# A helical minibinder on a LuxR-family regulator

The starting design was a 77-residue minibinder that rested its second and third helices against a LuxR-family transcriptional regulator from Enterobacterales. All structures and binding effects described here were predicted by computation, and none was measured.

Target sequence: MSFSYKNNEPYFKGLIAMMEHLSDPWGIKDLASRHIYMNKAAYLYTNTPEDFDIEGKLDCEFPTHWSEDQFSQDLKEHDRRTEESKDKVSIIETHYWYGKNSLAPFISEKFPVYNDKKECIGIVWNAKPMSTLSPLKYINRQKPSVLTTEATTDLFTKSELDTIFFMLQRRSNKEIAQIYNVSHKTIENRIYTIYQKANVHSTQQFEEFCMQFQLDRYIPERLIEKGVLFI

Starting binder sequence: SIYDRLRNDIIQTADDFMRDAKAHPEKLLDFVDKYLAIFEDLRQQVKDSDLSDEEKQILYALLDQAFENMLIYLINN

Predicted complex (target, then binder):
Amino acid sequence: MSFSYKNNEPYFKGLIAMMEHLSDPWGIKDLASRHIYMNKAAYLYTNTPEDFDIEGKLDCEFPTHWSEDQFSQDLKEHDRRTEESKDKVSIIETHYWYGKNSLAPFISEKFPVYNDKKECIGIVWNAKPMSTLSPLKYINRQKPSVLTTEATTDLFTKSELDTIFFMLQRRSNKEIAQIYNVSHKTIENRIYTIYQKANVHSTQQFEEFCMQFQLDRYIPERLIEKGVLFI
Amino acid sequence: SIYDRLRNDIIQTADDFMRDAKAHPEKLLDFVDKYLAIFEDLRQQVKDSDLSDEEKQILYALLDQAFENMLIYLINN
Repeated sequence: MSFSYKNNEPYFKGLIAMMEHLSDPWGIKDLASRHIYMNKAAYLYTNTPEDFDIEGKLDCEFPTHWSEDQFSQDLKEHDRRTEESKDKVSIIETHYWYGKNSLAPFISEKFPVYNDKKECIGIVWNAKPMSTLSPLKYINRQKPSVLTTEATTDLFTKSELDTIFFMLQRRSNKEIAQIYNVSHKTIENRIYTIYQKANVHSTQQFEEFCMQFQLDRYIPERLIEKGVLFI
Repeated sequence: SIYDRLRNDIIQTADDFMRDAKAHPEKLLDFVDKYLAIFEDLRQQVKDSDLSDEEKQILYALLDQAFENMLIYLINN
């Protein structure tokens, strides 16, 4: 069904007004995965020419990397999952954002939007850099450019190091479990083991331990490859 | 200080929105319009102030947080 911004203007007008003031990318899509609106940050993020008319376009119709076959299919699947779940759905999307020549992972959240009759009328999306402890946030702060996919210690397995990375990104146990397609209990047990190996008993102690031993320099191999990771 | 007043006004405005929206959910869109205008005025006050660039950036980040929180509340309600 075709969806017009004008037909639902009261429900989108406030959203758009707020998004115009945000520094992060934000946008709105209809239920056919066609774009209704993107704020200026979203144009910059996707490297979309400012004179490109995005209204009514699918991701695959953009003059950007969004049009790559697998990537656009994954973004459309993200839309579908969001409408079906009736709740927020997040991904990690890794690509050449902001027109840069280096890959960067971003977290993109999508939310279903409802009218006052509880009918879904669209999908809101954002994209945000990973948390302040993300190794990628240190790139322009003279963090040694040496991020590594190799273990920096023999104390932790690769699975534990991957889990540590997402813990430092402040991801919930549910989010980590979804990334690795394992149960919440598996992640809980892994975190328990990590804490025992580090001899720490709180989140604060854990973060201090990680900084002391430079565990924030590790990055999972899957994050330096282009693509979408559903969480 | 002007910094403390503006910071407190932004925080109080955000709290006031949440209180009003929870108390009268049928008026949510009216409150969004009301509080958007108040936040816009606060942003202009920060812009027009004698505060340092660093202090202004802190307050802009706080305003961004408040805008995003209101946006997410509208999306979820």

Helix 3 supplied most of the interface, laying Phe67, Met70, Leu71, Leu74 and Ile75 across a largely nonpolar surface that included the target's helical Leu15, Met18 and Met19 and its strand residues Trp26, Phe111 and Val124. Helix 2 lay alongside, and the binder's Glu40, Asp64 and Glu68 made polar contacts. Each variant was built from, and compared with, the best design so far, called the template.

## The central patch and its polar rim

The first variant changed Glu40 to Asn, Glu68 to Leu and Leu71 to Phe. Glu40 had hydrogen-bonded to target His21, Glu68 had touched target Trp26 and formed a salt bridge with Lys128, and Leu71 had nestled among target Leu15, Met18, Met19 and Trp26. Here the swaps sharply lowered predicted binding. No reliable pose emerged, so crowding by the ring could not be distinguished from the loss of polar contacts.

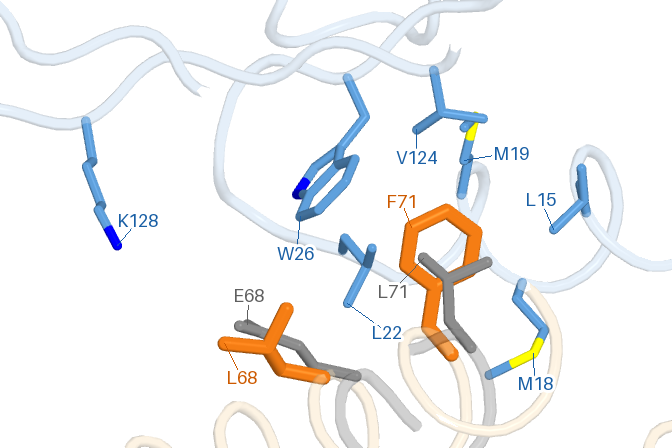
Leu71 to Phe and Glu68 to Leu, with old side chains gray, new ones orange, and target residues, including Met18, Trp26 and Lys128, blue. Here and below, any dashes link polar atoms that lie close in one sampled model; only those that persist from model to model count as bonds in the text.

Next, Asp64 went to Pro and Glu68 to Asp. Asp64 had hydrogen-bonded to target Ser23, while Glu68 had lain by target Trp26, Lys128 and the like-charged Asp24. This variant's predicted affinity decreased. Asp68 kept the salt bridge but left Trp26, Pro64 made no lasting contact, and Glu40 lost target His21, although binder Leu29 reached target Lys13. Proline cannot replace the hydrogen bond and tends to distort helices, which may have contributed.

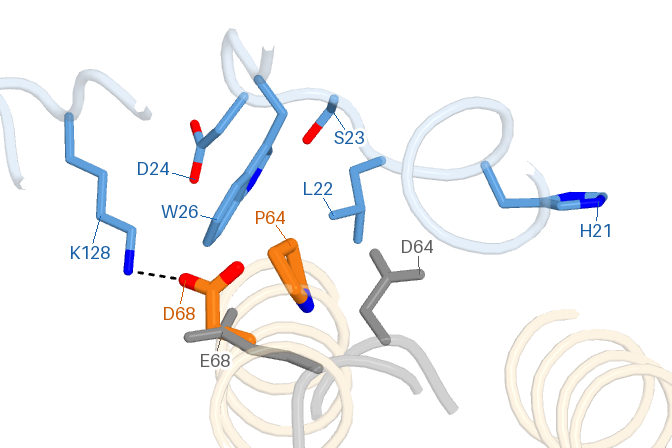
Glu68 to Asp and Asp64 to Pro near target Ser23, Asp24, Trp26 and Lys128.

Leu29, which grazed target Pro10, was changed to Gly, and Leu74, which rested on target Leu15, to Ile. With these swaps, the modelled complex stayed about as stable as before, and the template was retained. Gly29 had no persistent partner, while Ile74 touched both Leu15 and Met18. Either both changes mattered little or they offset each other.

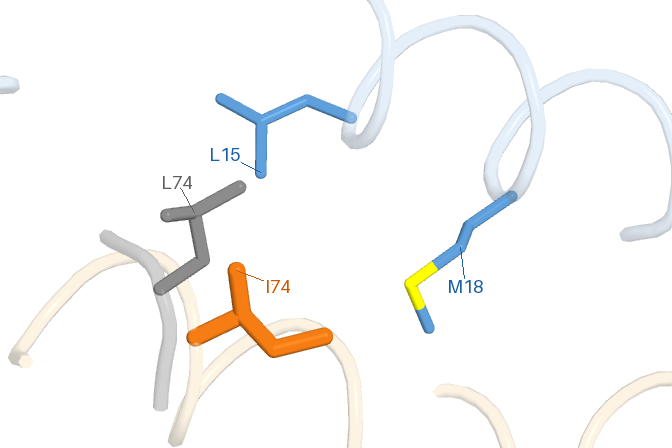
Leu74 to Ile beside target Leu15 and Met18.

Another variant paired Leu29 to Met, at the edge near target Pro10, with Leu71 to Tyr, in the patch formed by target Leu15, Met18, Met19 and Trp26. Predicted affinity for this pair was severely compromised. The binder could not be placed with confidence, perhaps because tyrosine brought a bulky ring and a hydroxyl into a nonpolar site.

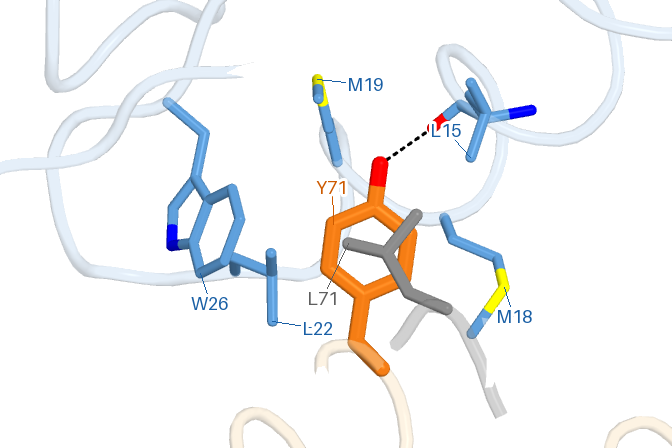
Leu71 to Tyr among target Leu15, Met18, Met19, Leu22 and Trp26.

## Along helix 3

Phe67 to Thr, Glu68 to Met and Ile75 to Lys came together. On the target, Phe67 had covered His21 and Leu22, Glu68 had met Trp26 and Lys128, and Ile75 had lain against Phe111 and Val124. Here the swaps greatly lowered computed binding, leaving no dependable pose. A charge against the nonpolar strands was a plausible cause, but so were the smaller side chain at 67 and the missing salt bridge.

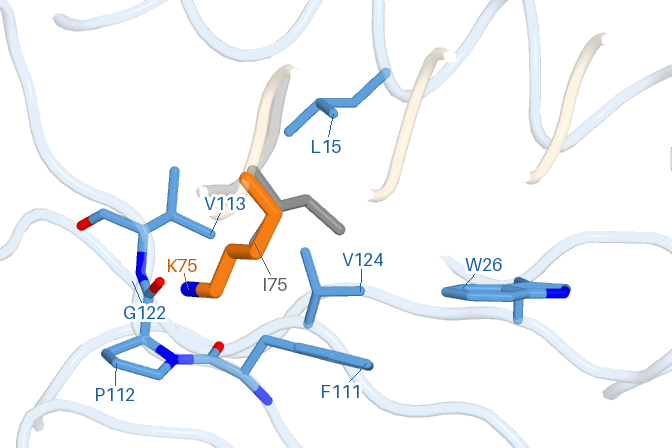
Ile75 to Lys, with the variant laid onto the template's pose, near target Leu15, Trp26, Phe111 and Val124.

Leu74, whose partner was target Leu15, was then changed to Phe alone. The variant's predicted affinity increased, and it became the template. The ring kept Leu15 and added target Tyr11 and Met18, while binder Leu29 settled against target Pro10. A broad aromatic face probably covered nonpolar surface that neither leucine nor isoleucine could span.

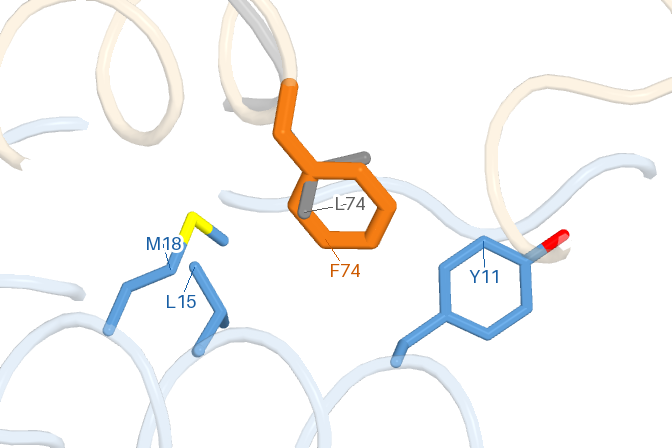
Leu74 to Phe beside target Tyr11, Leu15 and Met18.

On this template, Leu29 went to Val and Leu71 to Tyr. Leu29 had been touching target Pro10 and Tyr11, and Leu71 still occupied the central patch. Owing to these swaps, the modelled complex weakened greatly, and no trustworthy pose was found. Tyr71 had now fared badly with different companions at 29, suggesting that the ring itself fitted poorly.

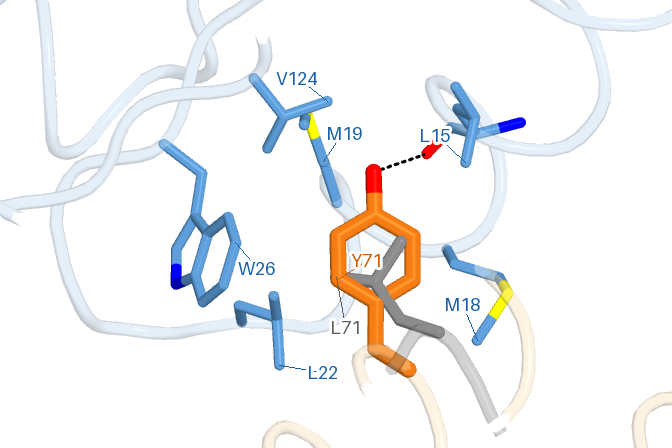
Leu71 to Tyr near target Leu15, Met18, Met19, Trp26 and Val124.

## Around the target's Met18 and His21

Leu36 and Leu71 were each changed to Ile. Leu36 had contacted target Ala17 and Met18 from helix 2, and Leu71 had contacted target Leu15, Met18, Met19 and Trp26. Predicted affinity for the pair improved, and both swaps entered the template. Ile36 added target His21, whereas Ile71 gave up Leu15. Binder Asp64 also gained target Leu22, and Phe67 gained Met18. Branching closer to the backbone may have seated the helices more snugly, though this comparison could not divide the credit.

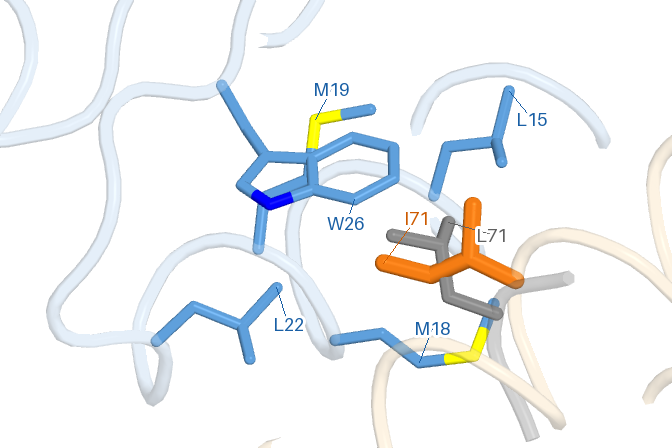
Leu71 to Ile among target Leu15, Met18, Met19, Leu22 and Trp26.

Ile36, now against target Ala17, Met18 and His21, was returned to Leu. Here the swap lowered predicted binding, so Ile36 stayed. Leucine held Ala17 and Met18 but lost His21. Because the two side chains are isomers, isoleucine's advantage in this setting probably came from shape.

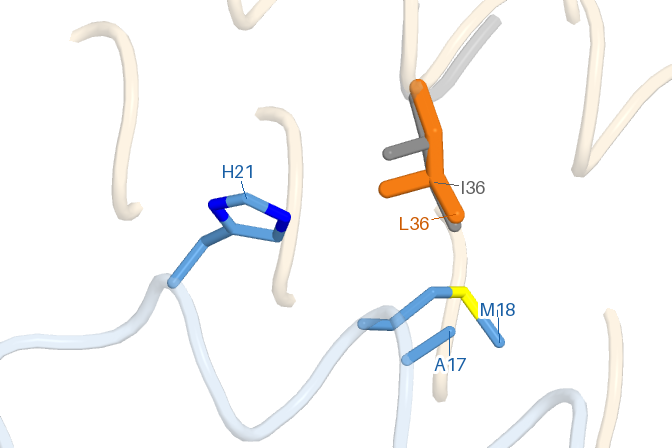
Ile36 to Leu beside target Ala17, Met18 and His21.

The next variant combined Phe67 to Ser, Met70 to Val and Ile72 to Leu. Phe67 had spanned target Met18, His21 and Leu22, Met70 had touched Met18, and Ile72 had touched target Phe111. Its computed affinity decreased steeply. Val70 and Leu72 kept their predecessors' partners, but Ser67 only brushed Leu22. Lost nonpolar coverage at 67 was the likeliest explanation, although that swap was not isolated.

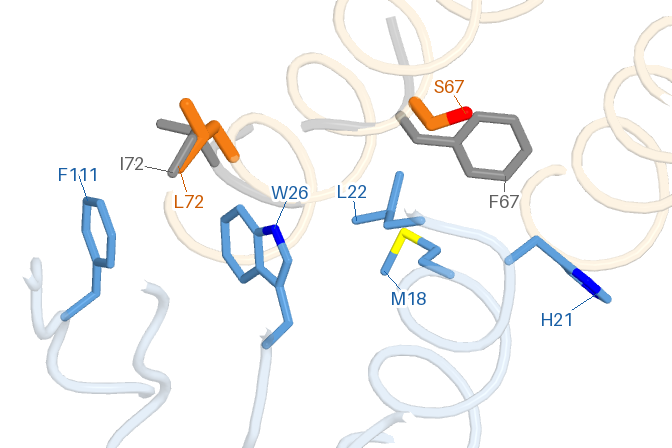
Phe67 to Ser and Ile72 to Leu near target Met18, His21, Leu22 and Phe111.

## The target's loop and neighboring strands

Glu54 to Phe, Asp64 to Glu and Phe67 to Ile followed. Glu54 had lacked a stable partner, Asp64 had engaged target Leu22 and Ser23, and Phe67 had covered target Met18, His21 and Leu22. With these swaps, the modelled complex remained about as strong, and the template stood. Phe54 reached target Ile139, and Glu64 kept the loop contacts while adding a hydrogen bond to the Ser23 backbone. However, Ile67 missed His21, and binder Ile36 left target Ala17. Gains and losses may have balanced.

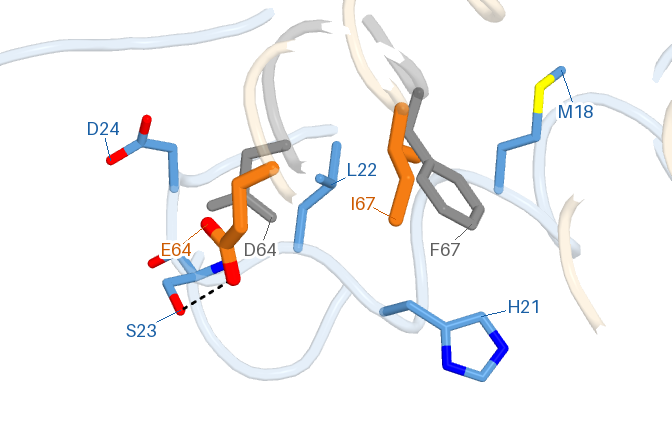
Asp64 to Glu and Phe67 to Ile near target Met18, His21, Leu22 and Ser23.

Glu54, which had no regular contact with the target, was also changed to Asp alone. Predicted affinity was essentially unaltered, and the swap was not kept. Asp54 likewise found no partner, so shortening the side chain while preserving its charge presumably went unfelt at the interface.

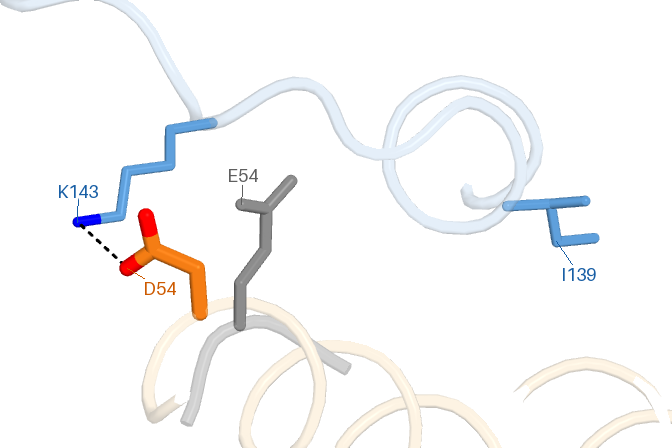
Glu54 to Asp, shown with target Ile139 and Lys143.

A further variant changed Glu54 to Met, Asp64 to Ala and Ile75 to Met. Glu54 had been free of the target, Asp64 had held target Leu22 and Ser23, and Ile75 had fitted against target Leu15, Phe111 and Val124. Here the swaps lowered predicted binding by a wide margin. Met54 stayed unengaged, Ala64 lost the hydrogen bond, and Met75 traded Leu15 for target Val113. Contact with Leu22 also passed from binder Phe67 to Ile71. The lost bond, the more flexible side chain at 75, or both could have been responsible.

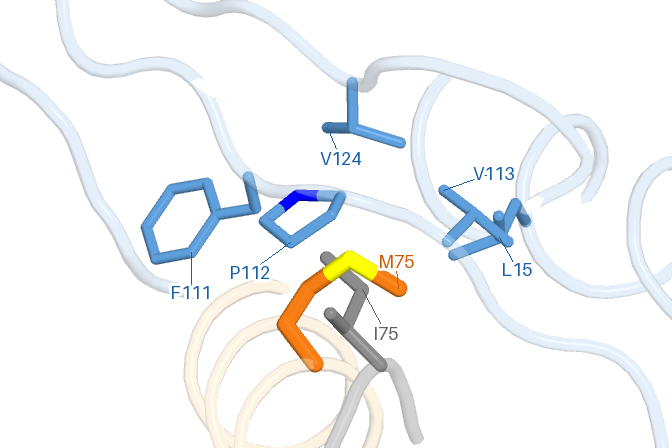
Ile75 to Met among target Leu15, Phe111, Pro112, Val113 and Val124.

Glu68, which leaned on target Trp26 and paired with Lys128, was changed to Tyr. The variant's expected affinity was maintained, and the template kept Glu68. Tyr68 retained Trp26 and hydrogen-bonded to target Glu109, while binder Ile71 lost target Met19. The salt bridge thus appeared replaceable, at least when another polar contact took over.

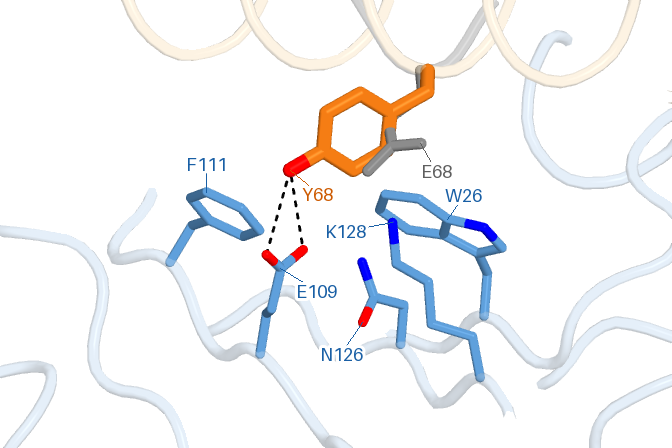
Glu68 to Tyr near target Trp26, Glu109 and Lys128.

Glu40 to Val, Phe67 to Ile and Ile71 to Leu were made together. On the target, Glu40 had hydrogen-bonded to His21, Phe67 had covered Met18, His21 and Leu22, and Ile71 had met Met18, Met19 and Trp26. Owing to these swaps, the modelled complex strengthened, and all were carried forward. Val40 lay against His21 without a hydrogen bond, Ile67 held Met18 and Leu22, and Leu71 regained target Leu15, while binder Asp64 left Leu22. The aliphatic side chains may have fitted better as a group, but the contacts did not single out a cause.

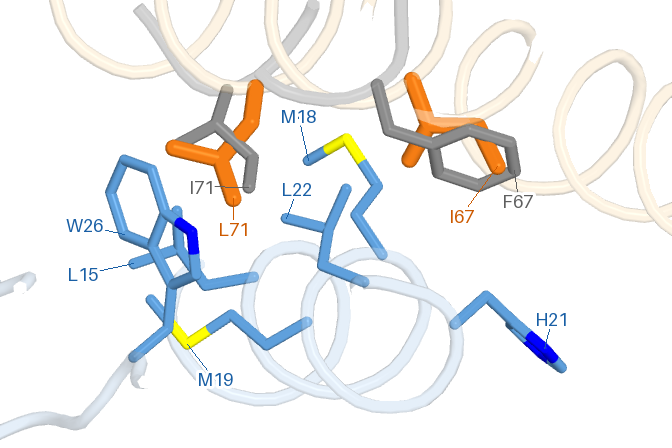
Ile71 to Leu and Phe67 to Ile near target Leu15, Met18, His21, Leu22 and Trp26.

## The whole interface

That variant was the best overall, with a confidently modelled interface and far better predicted binding than the starting design. It differed from the start by Leu36 to Ile, Glu40 to Val, Phe67 to Ile and Leu74 to Phe.

Final binder sequence: SIYDRLRNDIIQTADDFMRDAKAHPEKLLDFVDKYIAIFVDLRQQVKDSDLSDEEKQILYALLDQAIENMLIYFINN

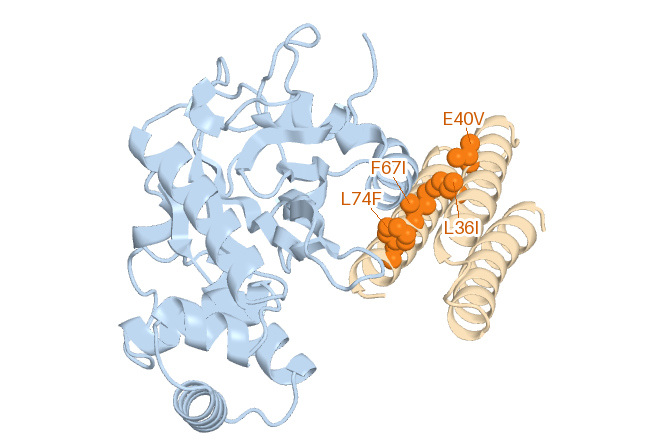
The final complex, with the target pale blue, the binder pale orange and side chains that differ from the start as orange spheres.

The predictions favored a continuous nonpolar face around target Met18, supplied by binder positions 32, 36, 67, 70, 71 and 74. Single swaps supported Phe over Leu at 74, where it reached target Tyr11, and Ile over Leu at 36. Combined swaps pointed, less directly, to Leu or Ile at 71, a substantial hydrophobic residue such as Ile or Phe at 67, and Ile at 75 against the target's strands. At the rim, the favored designs had Asp or Glu at 64 bonding to target Ser23, Glu or Tyr at 68 against target Trp26, and Val or Glu at 40 against target His21.

The choices to avoid, each seen only alongside other swaps, were an aromatic ring at 71, a small polar residue at 67, Pro or Ala at 64, and Lys or Met at 75.